The target is a thioredoxin from Eubacteriales: MELVIKSDNFEEKVIKSSKPVLVDFWATWCGPCQMQGPVIEQLADEAKDFYVGKVNVDEEPDLQMRYGISSIPSLLIFNNGECVKTLVGFHTKEQILNEMSGIIK

The starting binder is a nanobody (VHH): QVQLQESGGGLVEAGGSLRLSCLGSGLFSSLRLVGWFRQAPGKEREFVASIRMSKGKTNYADSVKGRFTISRDNAKNTVYLQMSSLKPEDTAVYYCAGLLYFSSYVWGQGTQVTVSS

Predicted starting complex, target first:
């Protein structure tokens, strides 16, 4: 189940997470984000060793500014409270899993 | 159009205080968020603090929590960064940045802060 991540719950859901967190930064007006959404939903349903969440950049400008989000979709991978990787643009499930496999260990 | 101009930088002893100002002109009231960033020589620019212009919600980098306070004066089109308990590692060029819409950032020219030991 994908997490709805906001400025007010970011510390709890992402920073203090016991597992890595994949975070999809998106907006309703973003065409490529529409393609990314189904992939993120599938990962959220299937993932056992990381969490999956979404941030709406229009609703959470603080997170946009803090992490320097300059294009969307952007997938940020957090591990132990730190952003360890950023994937800019659309990525397939296989591409995302390959990146996560390198981090989970 | 919005333009931002920083002021208030300078040389200060460790443990001292400075207040930076970010003065906005043009459509300053259109900014959703104003923040401060800093860049030390040879390092990447890093986030320091931000404030939502409508309701004043603030955010701080962990390295400055408890020492820095961001505030706003909408009547004067100004955002402040009050820096206290300054350390030599706070030495950097400080930039003011404003956010209009997604990825629509406006940057000031920067002001130098130097903290001597």
């Amino acid at each position: 189940m994908e997490l709805v991540i906001k400025s007010d719950n970011f510390e709890e859901k992402v920073i203090k997470s016991s597992k890595p967190v994949l975070v999809d930064f998106w907006a309703t007006w973003c065409g490529p984000c529409q393609m990314q959404g189904p992939v993120i939903e599938q990962l959220a349903d299937e993932a056992k060793d990381f969490y999956v969440g979404k941030v709406n950049v229009d609703e959470e400008p603080d997170l946009q500014m803090r992490y320097g989000i300059s294009s969307i979709p952007s997938l940020l991978i957090f591990n132990n409270g730190e952003c360890v990787k950023t994937l800019v643009g659309f990525h397939t499930k296989e591409q995302i899993l390959n990146e996560m496999s390198g981090i989970i260990k | 159009q919005v333009q931002l101009q920083e002021s208030g930088g300078g040389l200060v002893e460790a443990g001292g205080s400075l207040r930076l100002s970010c003065l906005g002109s043009g459509l300053f009231s259109s900014l959703r968020l104003v923040g401060w960033f800093r860049q030390a020589p040879g390092k990447e620019r890093e986030f320091v603090a931000s404030i939502r212009m409508s309701k004043g919600k603030t955010n701080y980098a962990d390295s400055v929590k408890g020492r820095f306070t961001i505030s706003r004066d909408n009547a004067k089109n100004t955002v402040y960064l009050q820096m206290s308990s300054l350390k030599p590692e706070d030495t950097a060029v400080y930039y003011c940045a404003g956010l209009l819409y997604f990825s629509s950032y406006v940057w000031g020219q920067g002001t130098q802060v130097t903290v001597s030991s």

The site centers on a helical stretch of the target that includes P61, D62, Q64, M65 and R66. Around it lie loop residues: S7, W29, V57 to E59, G68 to S70, and I72. The starting nanobody meets this surface with all three CDR loops, while its framework residues F37 and F47 rest against the target's M65. Positions are numbered sequentially along each chain, not by an antibody scheme.

Every structure and every verdict on binding here comes from computation, and none has been checked by experiment. Each mutant is made from the running best and compared with it.

## Lysine at 105

What does Y105K do in the binder's CDR3? It is expected to hurt. The tyrosine lies against the target's M65 and hydrogen-bonds to the backbone of Q64, whereas the lysine mutant cannot be placed on the target with confidence. A broad ring makes a good partner for methionine, and a thin, charged chain is probably a poor substitute.

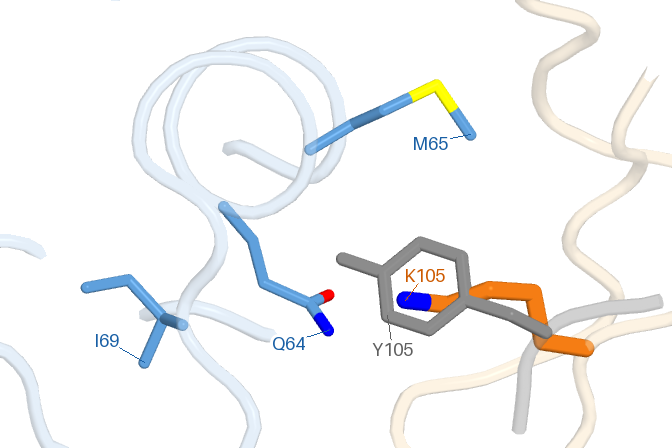
Y105K beside the target's Q64, M65 and I69, with the old side chain in gray, the new one in orange and target residues in blue. Dashes in these pictures mark polar contacts in a single prediction; the discussion ignores those that don't recur across predictions.

## Tyrosine at 32

How does R32Y fare in CDR1? Computed binding goes down sharply. The binder's R32 runs along the target's P61 and donates a hydrogen bond to the backbone of D58. With tyrosine, no reliable binding arrangement emerges. Arginine can bend over a proline and still reach a carbonyl, which a stiff ring may be unable to do.

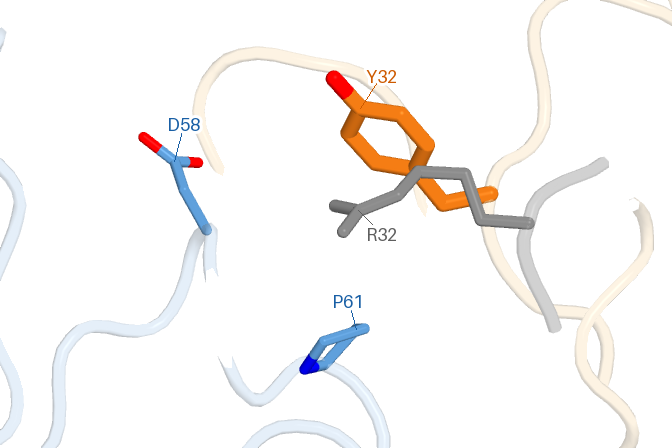
R32Y with the target's D58 and P61.

## Aspartate at 103

Does S103D in CDR3 make a difference? The predicted effect is about neutral, and serine stays. The binder's S103 sits against the target's S70 and hydrogen-bonds to its backbone, while its own backbone bonds to Q64. Aspartate only grazes S70.

Elsewhere, the binder's Y105 gains a hydrogen bond to Q64, and its R52 loses snug contact with the target's D62. Gains and losses may cancel, or the serine's bonds may simply matter little.

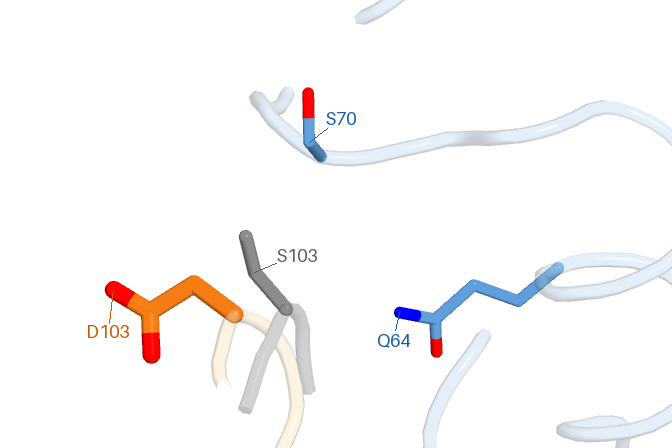
S103D with the target's Q64 and S70.

## Phenylalanine at 99

What about L99F, also in CDR3? The predicted effect is strongly negative. The binder's L99 nestles against P61 and Q64 on the target helix, and with phenylalanine the model finds no convincing way to dock. Both side chains are hydrophobic, so the likely problem is shape: a wide, flat ring may not fit where a branched chain does.

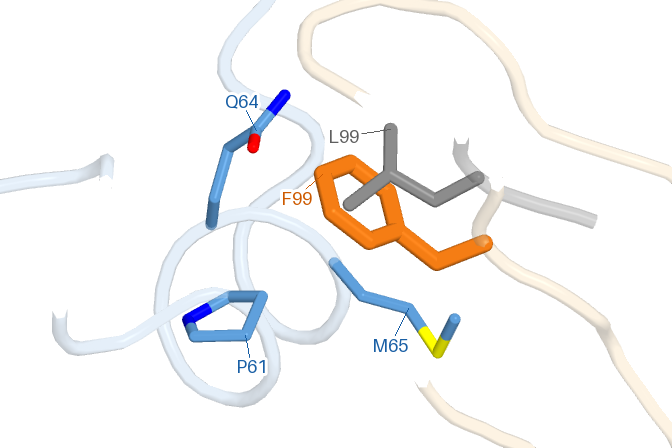
L99F with the target's P61, Q64 and M65.

## Glutamate at 50

How does the design respond to S50E in CDR2? This mutation is expected to hurt badly. The binder's S50 only brushes the target's M65, yet replacing it leaves the complex without a dependable structure. Glutamate plausibly forces bulk and negative charge into a tight space beside the methionine, near the target's acidic D62. A residue can make little contact and still be hard to replace.

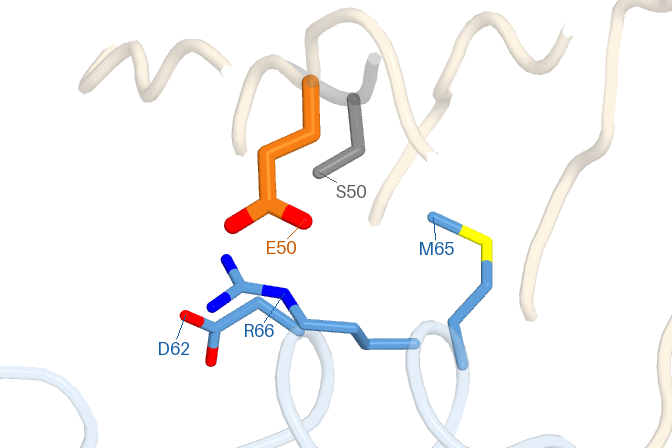
S50E with the target's D62, M65 and R66.

## Arginine at 57

What comes of K57R in CDR2? Computed binding goes up, and this mutant becomes the running best. The lysine forms a salt bridge with the target's D8. Arginine instead lies against S7 and D8 and hydrogen-bonds to the backbone of S7. The charge is unchanged, so the gain may come from arginine's longer reach and flat guanidinium group, which offers more surface and more hydrogen-bond donors.

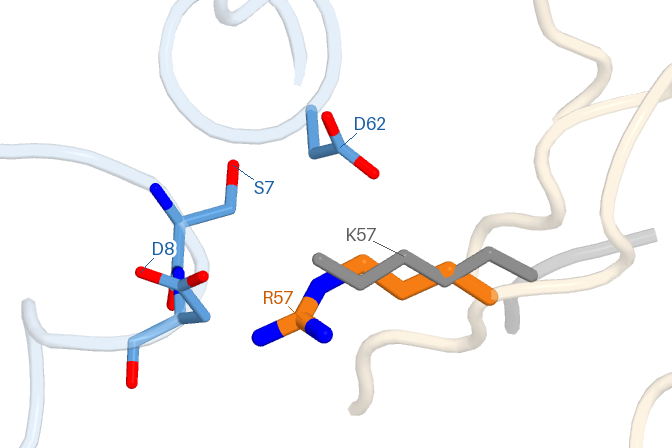
K57R with the target's S7, D8 and D62.

## Valine at 33

With R57 in place, what does L33V do in CDR1? It is expected to help, so V33 joins the running best. Leucine and valine touch the same target residues: P61, D62 and M65.

The differences appear elsewhere. The binder's R57 gains a salt bridge to the target's D62, and its Y105 gains a hydrogen bond to the backbone of I69. The binder's S103 gives up its backbone bond to Q64 and its close fit with S70. One reading is that the shorter side chain lets the nanobody settle a little differently on the helix.

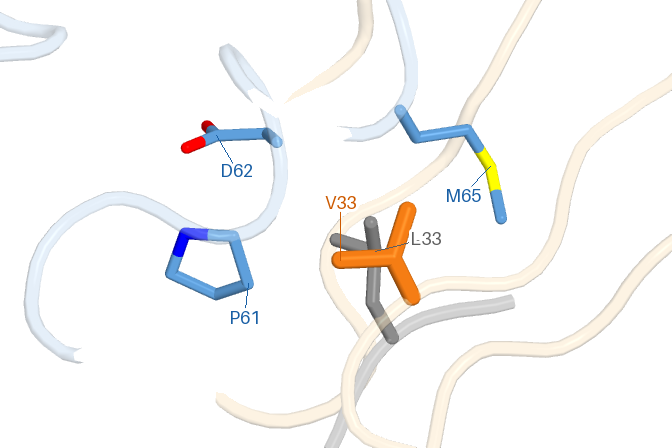
L33V with the target's P61, D62 and M65.

## Serine at 102

What happens with F102S in CDR3? Computed binding holds roughly steady, and the running best keeps its phenylalanine. That ring touches a wide patch of the target: W29, V57, Q64 and I69 through I72. Serine retains just a faint contact with W29, while the binder's S103 recovers its backbone hydrogen bond to Q64. Despite all the surface it covers, the ring seems to bring little net benefit.

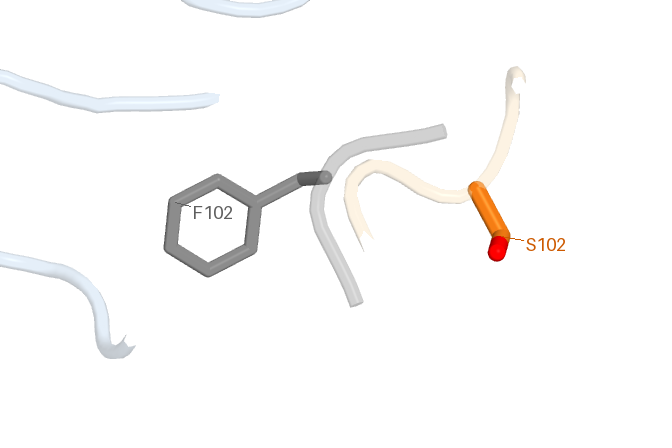
F102S, with the old binder laid onto the new pose and no target residue close enough to be drawn.

## Glycine at 57

Where does R57G take the design? The predicted effect is negative. In the running best, R57 lies against the target's S7, hydrogen-bonds to it and forms a salt bridge with D62. Glycine makes no lasting contact with the target. The binder's R52 picks up a hydrogen bond to S7 but loses its hold on P61, so the neighbor apparently cannot make up for the missing side chain.

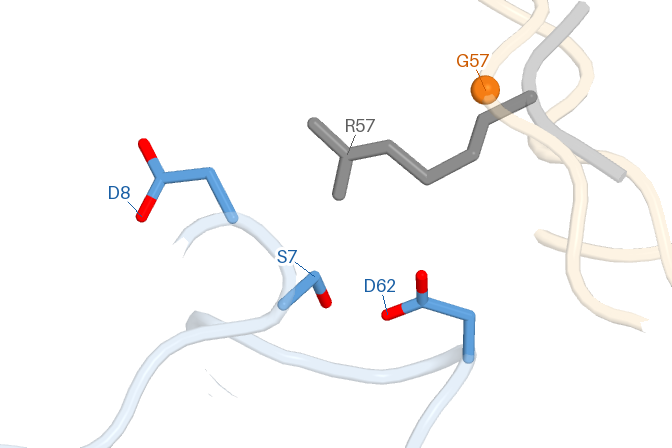
R57G with the target's S7, D8 and D62.

## Aspartate at 102

How does F102D compare with the running best? Predicted binding is essentially unchanged, and the mutation is not carried forward. Like serine, aspartate trades the ring's broad contact for a glancing touch on the target's W29, and the binder's S103 again regains its backbone bond to Q64. The binder's R57 also loses its close fit with S7. Even a negative charge seems tolerable at 102, perhaps because it can sit mostly clear of the target.

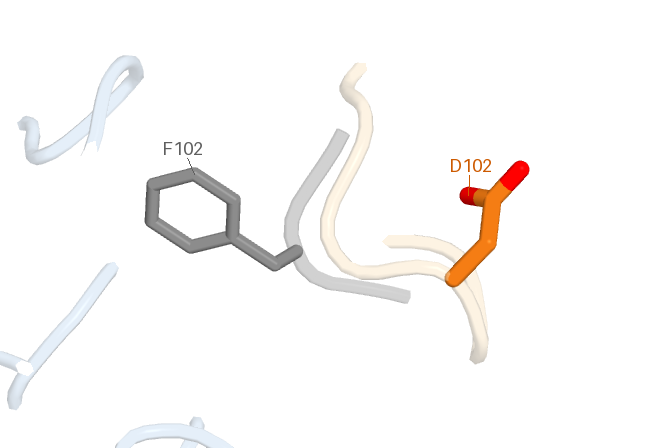
F102D, shown with the old binder superimposed on the new pose, where no target residue is near enough to appear.

## Lysine at 57

Now that valine occupies position 33, what does the reversion R57K do? Computed binding goes down. Lysine touches the target's S7 and returns to its salt bridge with D8, but it lacks arginine's hydrogen bond to S7 and bridge to D62. Arginine has now come out ahead with either leucine or valine at 33, which suggests that positive charge alone is not enough here.

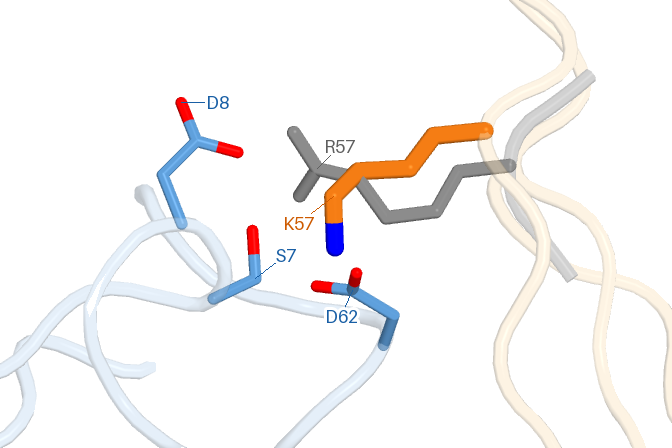
R57K with the target's S7, D8 and D62.

## Glycine at 102

And F102G, which removes the side chain altogether? The predicted effect is positive, and G102 enters the running best alongside V33 and R57. In place of the ring's extensive contacts, glycine only skims the target's W29 and D58, and no new interaction shows up elsewhere. The contacts do not explain this gain, particularly since serine and aspartate shed the same ring without benefit.

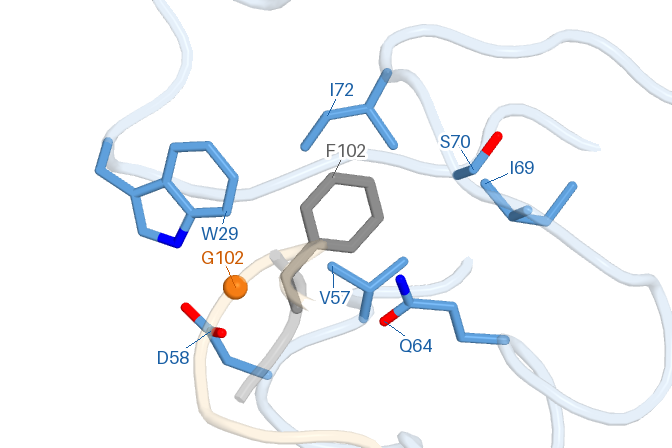
F102G with the target's W29, V57, D58, Q64, I69, S70 and I72.

## Glutamine at 102

What does G102Q bring to the same position? Computed binding stays about level, so glycine remains. Glutamine rests against the target's W29, which glycine hardly reaches, and the binder's R57 gains a salt bridge to the target's E60. Neither addition yields a clear advantage. Since a fairly long side chain does about as well as none, neither small size nor glycine's flexible backbone fully accounts for the results at 102.

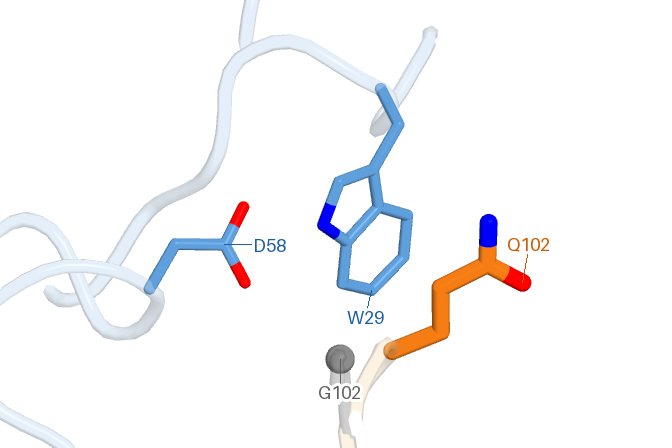
G102Q with the target's W29 and D58.

## Glutamate at 99

How does L99E play out? Computed binding falls steeply. Where leucine fits closely against the target's P61 and Q64, glutamate makes only slight contact with them and with M65. The binder's R32 gains a hydrogen bond to the backbone of the target's V57, but its R52 loses close contact with D62. Taken with the phenylalanine mutant, this suggests that position 99 needs both a nonpolar surface and something like leucine's shape.

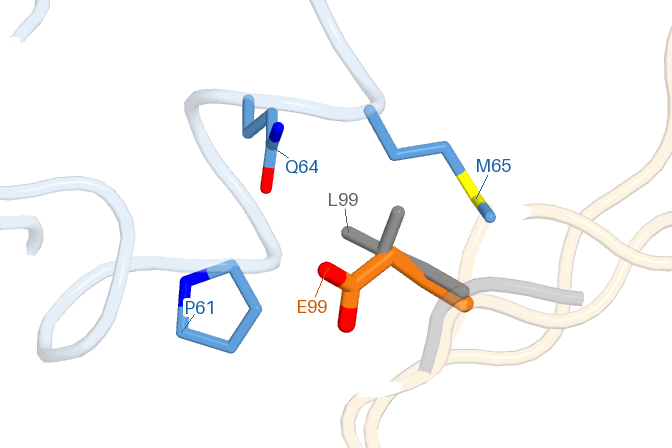
L99E with the target's P61, Q64 and M65.

## Isoleucine at 33

What is the effect of V33I, which adds a single carbon? It is expected to hurt, and valine is kept. Isoleucine touches the target's P61, D62 and M65 just as valine does, so the contacts alone do not distinguish them. Valine outperforms both leucine and isoleucine, however, which points to limited room against the helix.

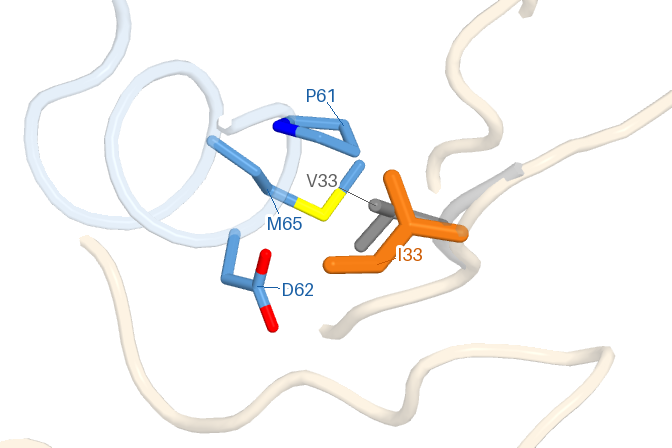
V33I with the target's P61, D62 and M65.

## Tyrosine at 57

What does R57Y do in CDR2? The predicted effect is negative, so arginine stays. In the current running best, R57 rests against the target's S7. Tyrosine loses that contact and only brushes D62. With glycine, lysine and tyrosine all trailing, the likeliest explanation is that arginine's combination of reach, flexibility and a flat, charged tip suits this acidic edge of the site.

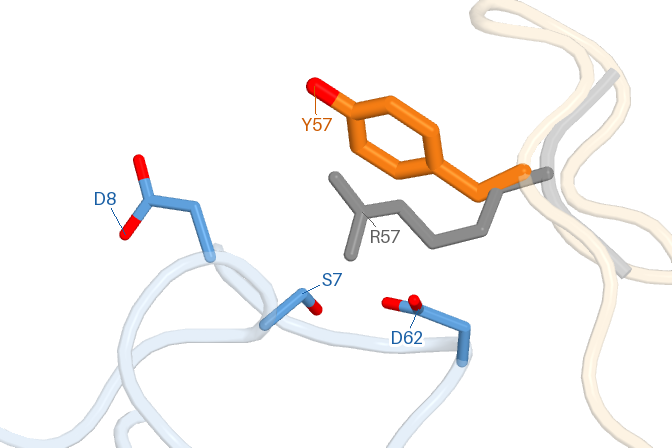
R57Y with the target's S7, D8 and D62.

## What this thioredoxin wants

The best design overall carries L33V, K57R and F102G. It is predicted to bind far better than the starting nanobody, and its interface is modelled with confidence.

Its sequence is: QVQLQESGGGLVEAGGSLRLSCLGSGLFSSLRVVGWFRQAPGKEREFVASIRMSKGRTNYADSVKGRFTISRDNAKNTVYLQMSSLKPEDTAVYYCAGLLYGSSYVWGQGTQVTVSS

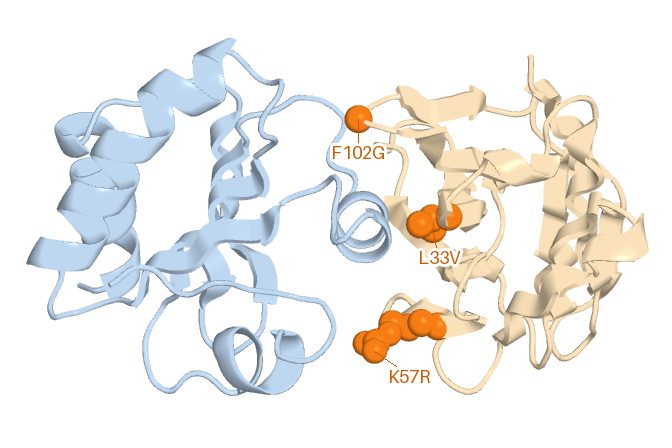
The whole final complex, with the target in pale blue, the binder in pale orange and the side chains that differ from the start as orange spheres.

The predictions favor a closely fitted, mostly nonpolar surface over the target's P61 and M65. On the binder, that means a compact valine at 33, leucine at 99 and a small residue such as serine at 50. Aromatic rings surround M65: the binder's Y105, which also hydrogen-bonds to the backbone of I69, and its F37 and F47, which are present throughout but never varied.

Around that core, the predictions favor arginines. The binder's R32 reaches the backbone of the target's D58, and its R57 lies against S7. Its R52, also never varied, forms a salt bridge with D62. Positions 102 and 103 look more forgiving: glycine or glutamine does best at 102, and serine and aspartate are about equal at 103.

The changes to avoid, by these predictions, are extra bulk at 33 or 99, glutamate at 50 or 99, lysine in place of the ring at 105, and giving up the arginine at 32 or 57.